# A nanobody against a Bacillaceae acyl carrier protein

The target was an acyl carrier protein from Bacillaceae, a member of a family of small proteins that hold growing acyl chains during biosynthesis.

Target sequence: MDKTDLRDKVIEKVNEVLYEKVSREDSTNLLKRGLDSISFIRIIVLLEDELEIEIEDDDILLENFNSVDTICNLISKYIVDE

Starting nanobody sequence: QVQLQESGGGLVQAGGSLRLSCAASGNPYDTYPMGWYRQAPGKEREFVAAIAYVGKTRYADSVKGRFTISRDNAKNTVYLQMNSLKPEDTAVYYCASNFGEYWGQGTQVTVSS

Folding the sequences together gives this model.
Amino acid sequence: MDKTDLRDKVIEKVNEVLYEKVSREDSTNLLKRGLDSISFIRIIVLLEDELEIEIEDDDILLENFNSVDTICNLISKYIVDE
Amino acid sequence: QVQLQESGGGLVQAGGSLRLSCAASGNPYDTYPMGWYRQAPGKEREFVAAIAYVGKTRYADSVKGRFTISRDNAKNTVYLQMNSLKPEDTAVYYCASNFGEYWGQGTQVTVSS
Repeated sequence: MDKTDLRDKVIEKVNEVLYEKVSREDSTNLLKRGLDSISFIRIIVLLEDELEIEIEDDDILLENFNSVDTICNLISKYIVDE
Repeated sequence: QVQLQESGGGLVQAGGSLRLSCAASGNPYDTYPMGWYRQAPGKEREFVAAIAYVGKTRYADSVKGRFTISRDNAKNTVYLQMNSLKPEDTAVYYCASNFGEYWGQGTQVTVSS
């Protein structure tokens, strides 16, 4: 999996959960788009399932999920190049 | 701007060992996956090994059991321990970071029979 594929998967899962959708060009301020303590857990579950990873409790913080790019940086701790 | 510096290449006889190092600098996020690729003369660059920040590893079939990738996250450095070297391992070895976004200059490994 490359960086573009990761970003697209994250966008897909965010858009399954949030009412106000993101795009490749406008993918910040997820809290302003309705991200909260319930929806952020749902995004984690979708990403863990899609990517077959288990995110550690110390990384499960709402502030890590306020943009697609910060989510991607977090996820990149758990995956390897293709 | 991430910069990658490889070291540890050289000439070694078949059956010997080498350890490559790759130091990363200039990265505000030091949690990128890291990896090694190699390119022999006249051939395409090929994957060798990769390691995630959390320690998950992946190896090409041709090097499994002979090569070990590791990382020291405190030093932002990744290593490739190459044992039981064969002449077909002769190549320029490249360090890569963040899914191939950043590349080092390469270090030559030559295995003589």

The site joined the target's two ends: its N-terminus around K3, the helix bearing S76, K77 and Y78, and the tail from I79 to E82. Nanobody numbering is sequential, not an antibody scheme. All structures and binding effects here were computed, not measured. Each design edited the current lead, initially the starting nanobody, and was compared with it.

## CDR2 beside the target's helix and tail

Changing Y to M at position 53 brought a large predicted loss. The tyrosine had rested against target K77, and their backbones shared a hydrogen bond. The variant could not be placed reliably, but a flat ring may support the lysine better than a flexible chain does.

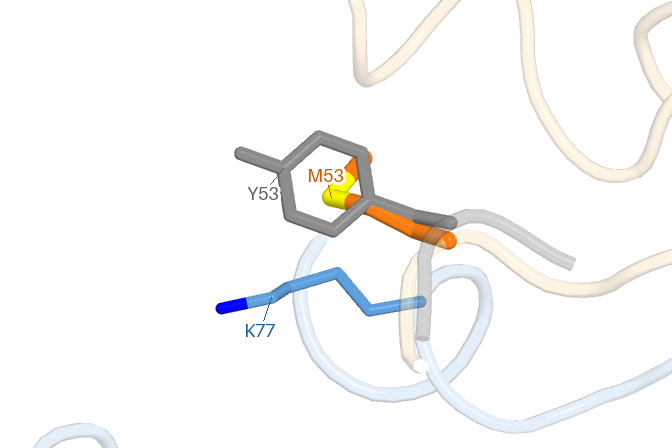
Y to M at position 53 beside target K77, with the old side chain gray, the new one orange and target residues blue. Only one of the repeated predictions is pictured each time, with dashes for its possible hydrogen bonds; a bond that most other predictions lack is treated as absent in the text.

With K to F at position 56, predicted affinity fell. The lysine had only grazed target Y78 and V80, and no dependable binding mode emerged, so the contacts left the loss unexplained.

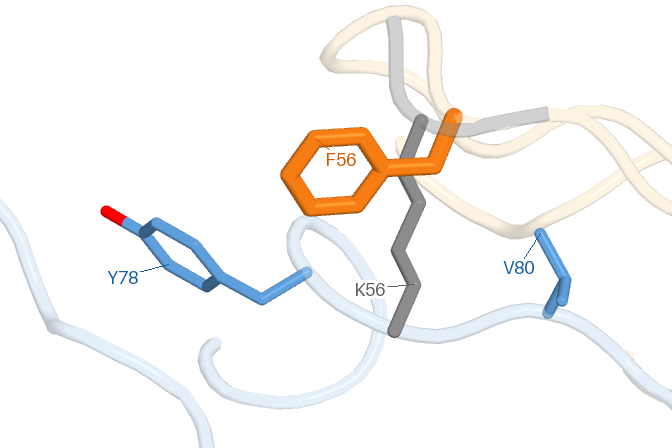
K to F at position 56, with target Y78 and V80.

A to F at position 50, together with I to L at position 51, gave a much poorer predicted binder. Binder A50 had sat against target V80, which I51 scarcely reached. The new arrangement was uncertain. A phenyl ring may have crowded the valine, though neither edit was tested alone.

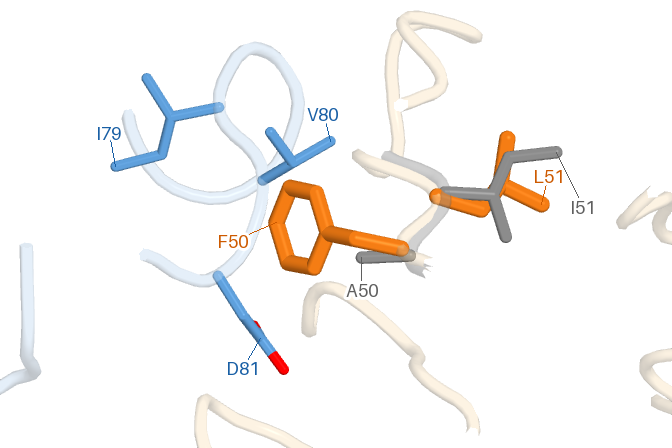
A to F at position 50 and I to L at position 51, overlaid on the earlier pose, with target I79, V80 and D81.

## The flanks at target K3 and E82

Predicted affinity was lower after E to R at position 101. The CDR3 glutamate had formed a salt bridge with target K3, whereas arginine put two positive charges close together. That reversal probably outweighed new packing on target S76 and V80.

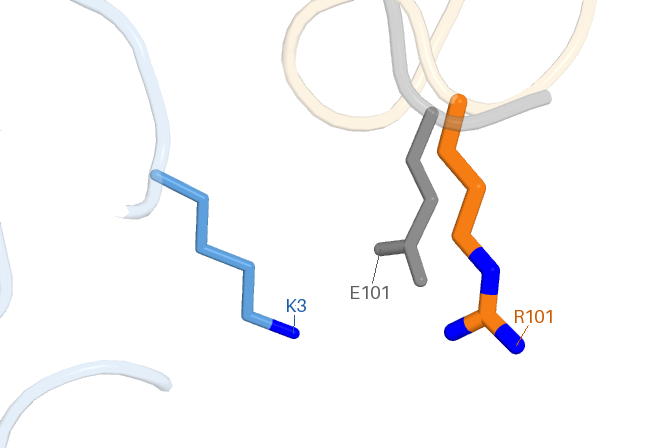
E to R at position 101, with target K3.

The design pairing Y to N at position 32 with N to E at position 98 scored far below the current lead. Binder Y32 had brushed target S76, and N98 had lain against target K3. Glutamate might seem a natural partner for lysine, but no convincing complex resulted, and either edit could have been responsible.

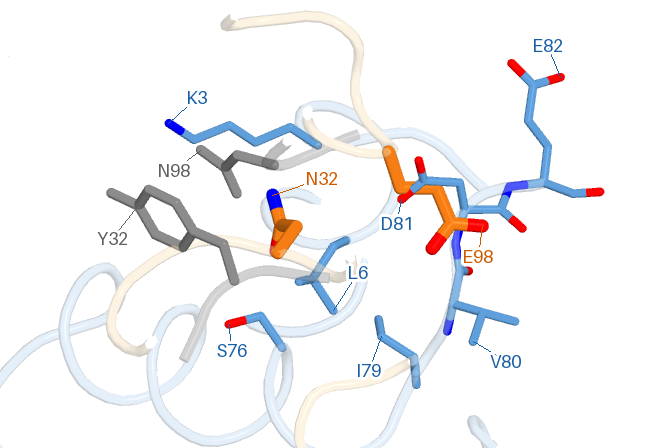
Y to N at position 32 and N to E at position 98, overlaid on the earlier pose, with target K3, S76 and nearby residues.

R to K at position 58 left predicted affinity essentially unchanged. Lysine kept the packing on target V80 and E82 but lost arginine's hydrogen bonds to the D81 and E82 backbone, suggesting that those bonds were dispensable. The edit was not kept.

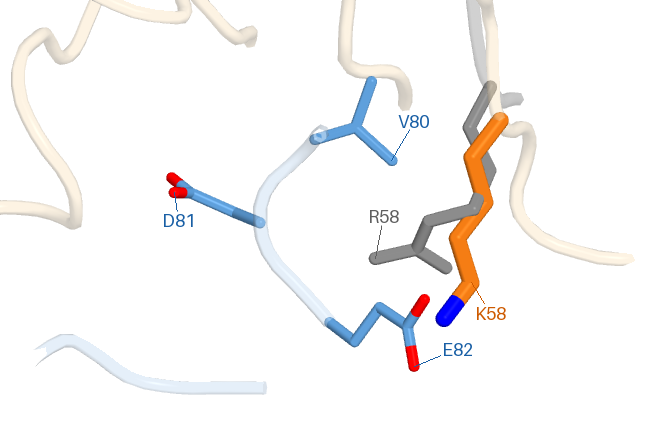
R to K at position 58, with target V80, D81 and E82.

Combining A to I at position 52 with N to D at position 98 produced a predicted loss. The alanine had nestled against target Y78 and I79, and the asparagine against K3. With the pose unresolved, the cost of a branched side chain could not be separated from that of an added charge.

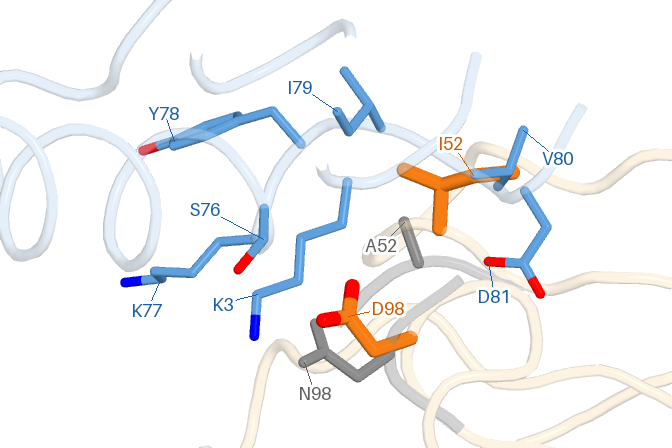
A to I at position 52 and N to D at position 98, overlaid on the earlier pose, with target K3, Y78, I79 and nearby residues.

## CDR1 along the helix

Predicted affinity rose with Y to K at position 29, and this design became the current lead. Lysine packed against target N73, which tyrosine had hardly reached. Binder Y32 settled onto target S76 and K77 as T31 and P33 lost their contacts there, and binder G100 gained a backbone hydrogen bond to target D81. The benefit may have come from this wider resettling.

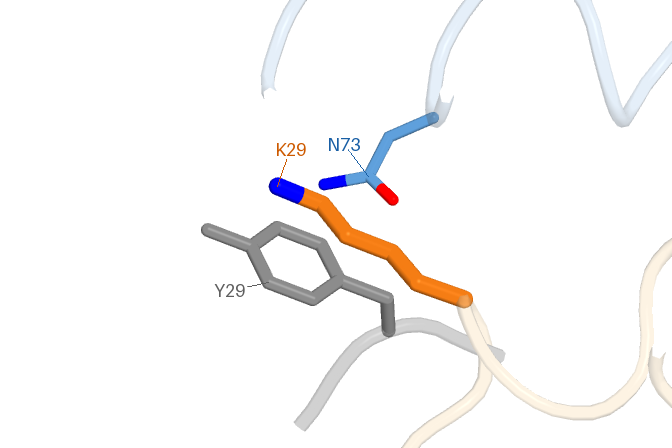
Y to K at position 29, with target N73.

Y to R at position 32 plus V to R at position 54 sent predicted affinity sharply down. Both original residues had touched target K77, with binder V54 also bonding to its backbone and packing on Y78. Two arginines near a lysine could be repelled, but the model offered no trustworthy pose to show it.

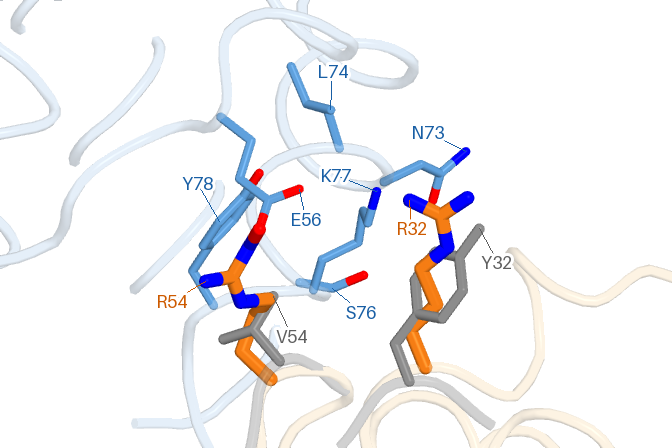
Y to R at position 32 and V to R at position 54, with target S76, K77, Y78 and nearby residues.

Y to L at position 32 made a poorer predicted binder. Leucine still touched target S76 and K77, but perhaps covered them less well than the broad ring. Elsewhere, new contacts formed with target V80 and D81, while binder Y37 lost its hydrogen bond to D81.

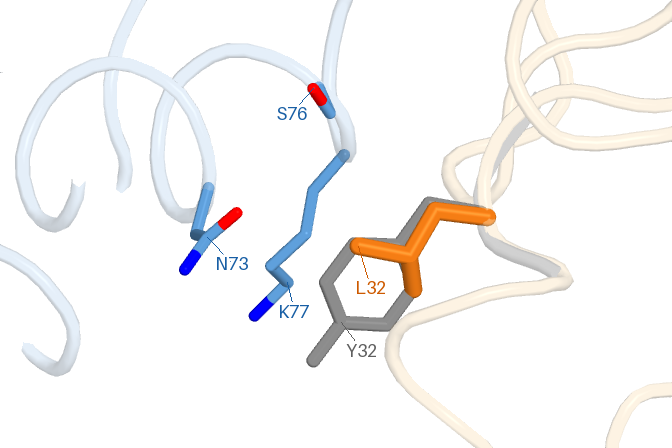
Y to L at position 32, with target N73, S76 and K77.

## CDR2 and CDR3 around the target's two ends

R to G at position 58 lowered predicted affinity. In the current lead, arginine packed on target V80 and E82, bonded to the D81 backbone and formed a salt bridge with E82. Glycine kept only glancing contact. Since lysine had been tolerated, a long, positive side chain seemed to be what mattered.

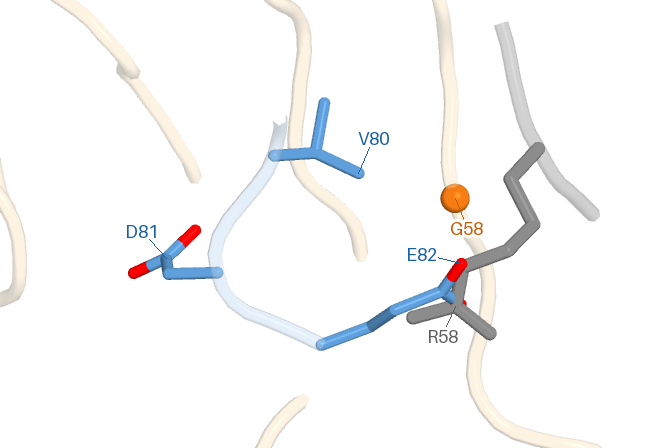
R to G at position 58, with target V80, D81 and E82.

The design with Y to Q at position 53 scored below the current lead. Glutamine preserved both the backbone hydrogen bond and the packing with target K77, although binder K56 and G100 lost contacts with the tail. As with methionine, the missing ring was a plausible cause.

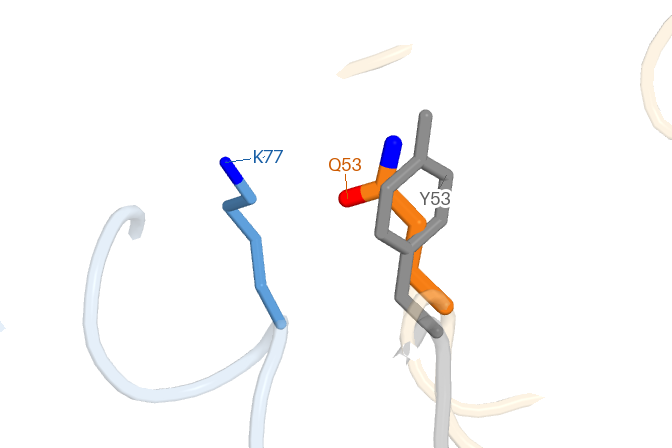
Y to Q at position 53, with target K77.

A predicted loss followed F to R at position 99. Phenylalanine had bridged the target's ends, touching D2, K3, S76, I79 and D81. Arginine hydrogen-bonded to target M1 and D81 but abandoned K3, S76 and I79. Polar bonds apparently could not replace the ring's packing.

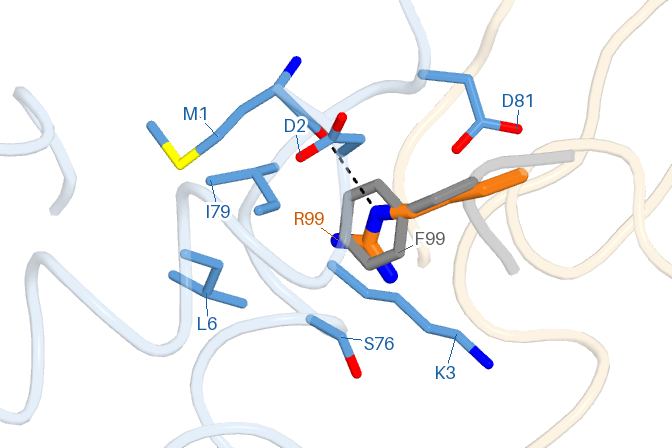
F to R at position 99, with target M1, D2, K3, L6, S76, I79 and D81.

A to N at position 52, made alongside R to K at position 58, gave a predicted gain, and both edits entered the current lead. Alanine had touched target I79, whereas asparagine hydrogen-bonded to the Y78 backbone and packed on Y78 and V80. Lysine retained the salt bridge to target E82, though binder Y37, V54 and G100 lost hydrogen bonds. The lysine edit had been neutral on an earlier lead, which pointed to asparagine as the likelier contributor without proving it.

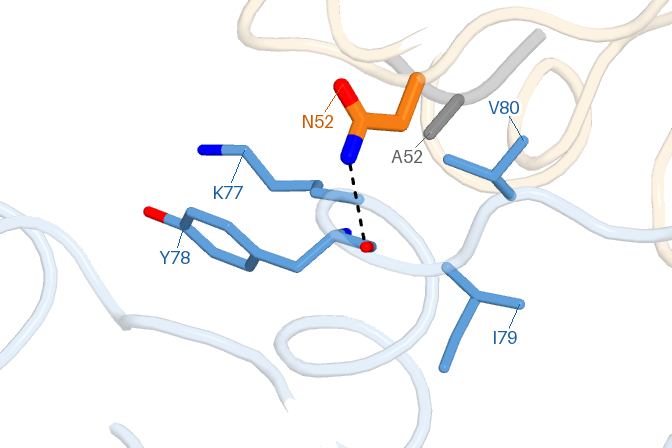
A to N at position 52, with target K77, Y78, I79 and V80.

Predicted affinity was higher with G to R at position 100, which was carried forward. Glycine had no stable target contact by then. Arginine made both a salt bridge and a backbone hydrogen bond with target D81, and this match to the acidic tail probably outweighed the packing lost by binder P33 and V54.

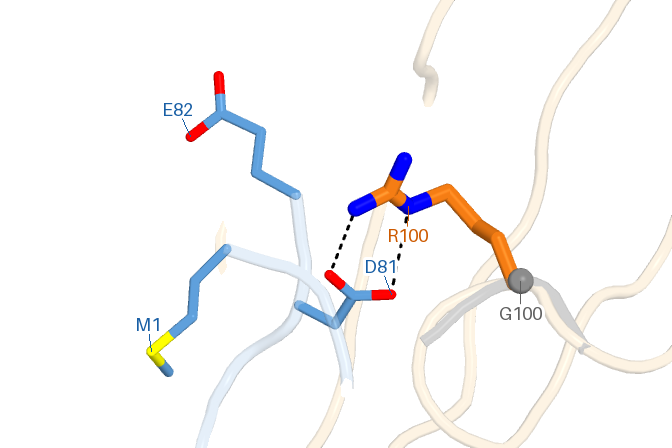
G to R at position 100, with target M1, D81 and E82.

With N to I at position 98, predicted affinity fell steeply. Isoleucine left target K3 for S76 and I79, while binder F99 lost its packing on D81 and R100 its backbone bond there. The branched, nonpolar side chain may have pulled CDR3 out of position.

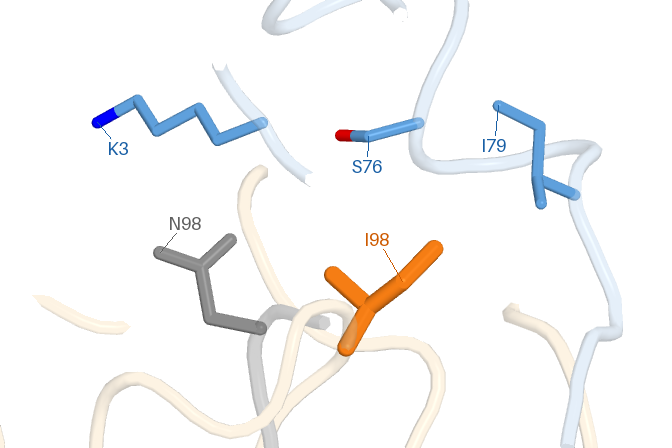
N to I at position 98, with target K3, S76 and I79.

T to Y at position 57 with F to D at position 99 yielded a far poorer predicted binder. The threonine had only skimmed target V80, while phenylalanine had filled the patch around target L6 and I79. No pose was reliable, and the edits were not separated, but aspartate would remove the ring and bring negative charge near target D2 and D81.

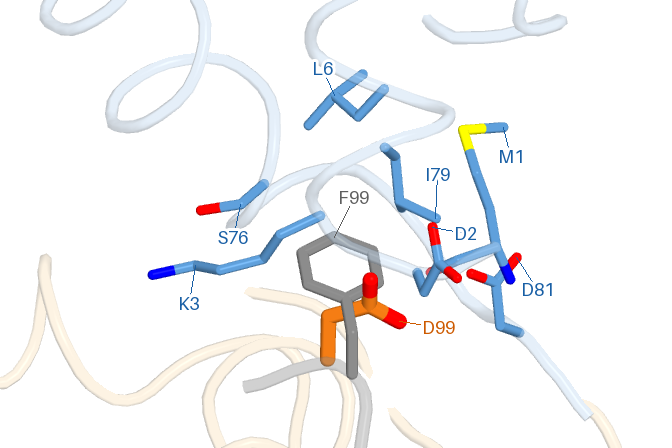
F to D at position 99, with target M1, D2, K3, L6, S76, I79 and D81.

## What the target wants from a binder

The best design carried Y to K at position 29, A to N at position 52, R to K at position 58 and G to R at position 100. It scored far above the start in predicted binding, with a confidently modelled interface.

Final nanobody sequence: QVQLQESGGGLVQAGGSLRLSCAASGNPKDTYPMGWYRQAPGKEREFVAAINYVGKTKYADSVKGRFTISRDNAKNTVYLQMNSLKPEDTAVYYCASNFREYWGQGTQVTVSS

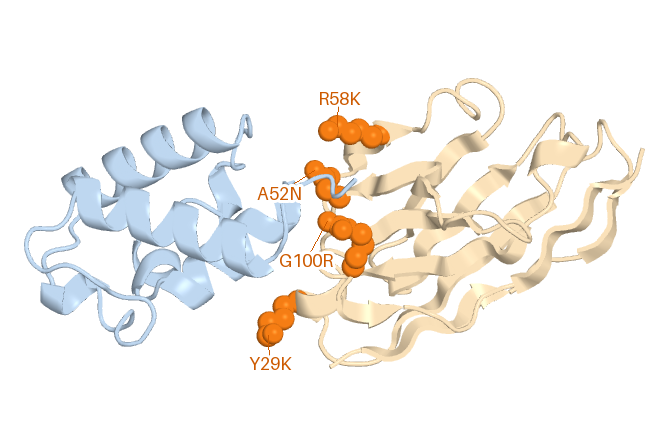
The final complex, with the target pale blue, the binder pale orange and side chains that differ from the start as orange spheres.

The predictions favored aromatic rings at three binder positions: F99 between the target's ends, Y53 against target K77, and Y32 over target S76 and K77. They also favored long, positive side chains facing the acidic tail, with binder R100 at target D81 and lysine or arginine at position 58 for target E82. Small, neutral amides suited binder position 52, at the target Y78 backbone, and position 98, beside target K3. Lysine was preferred to tyrosine at binder position 29, although its contact did not persist in the final model.

The predictions disfavored replacing those rings, stripping the side chain from position 58, putting isoleucine at 98, or placing positive charge at 101 near target K3. Bulk at binder position 50, acids at 98 and arginine at 54 also looked risky, though each was tried only alongside another edit.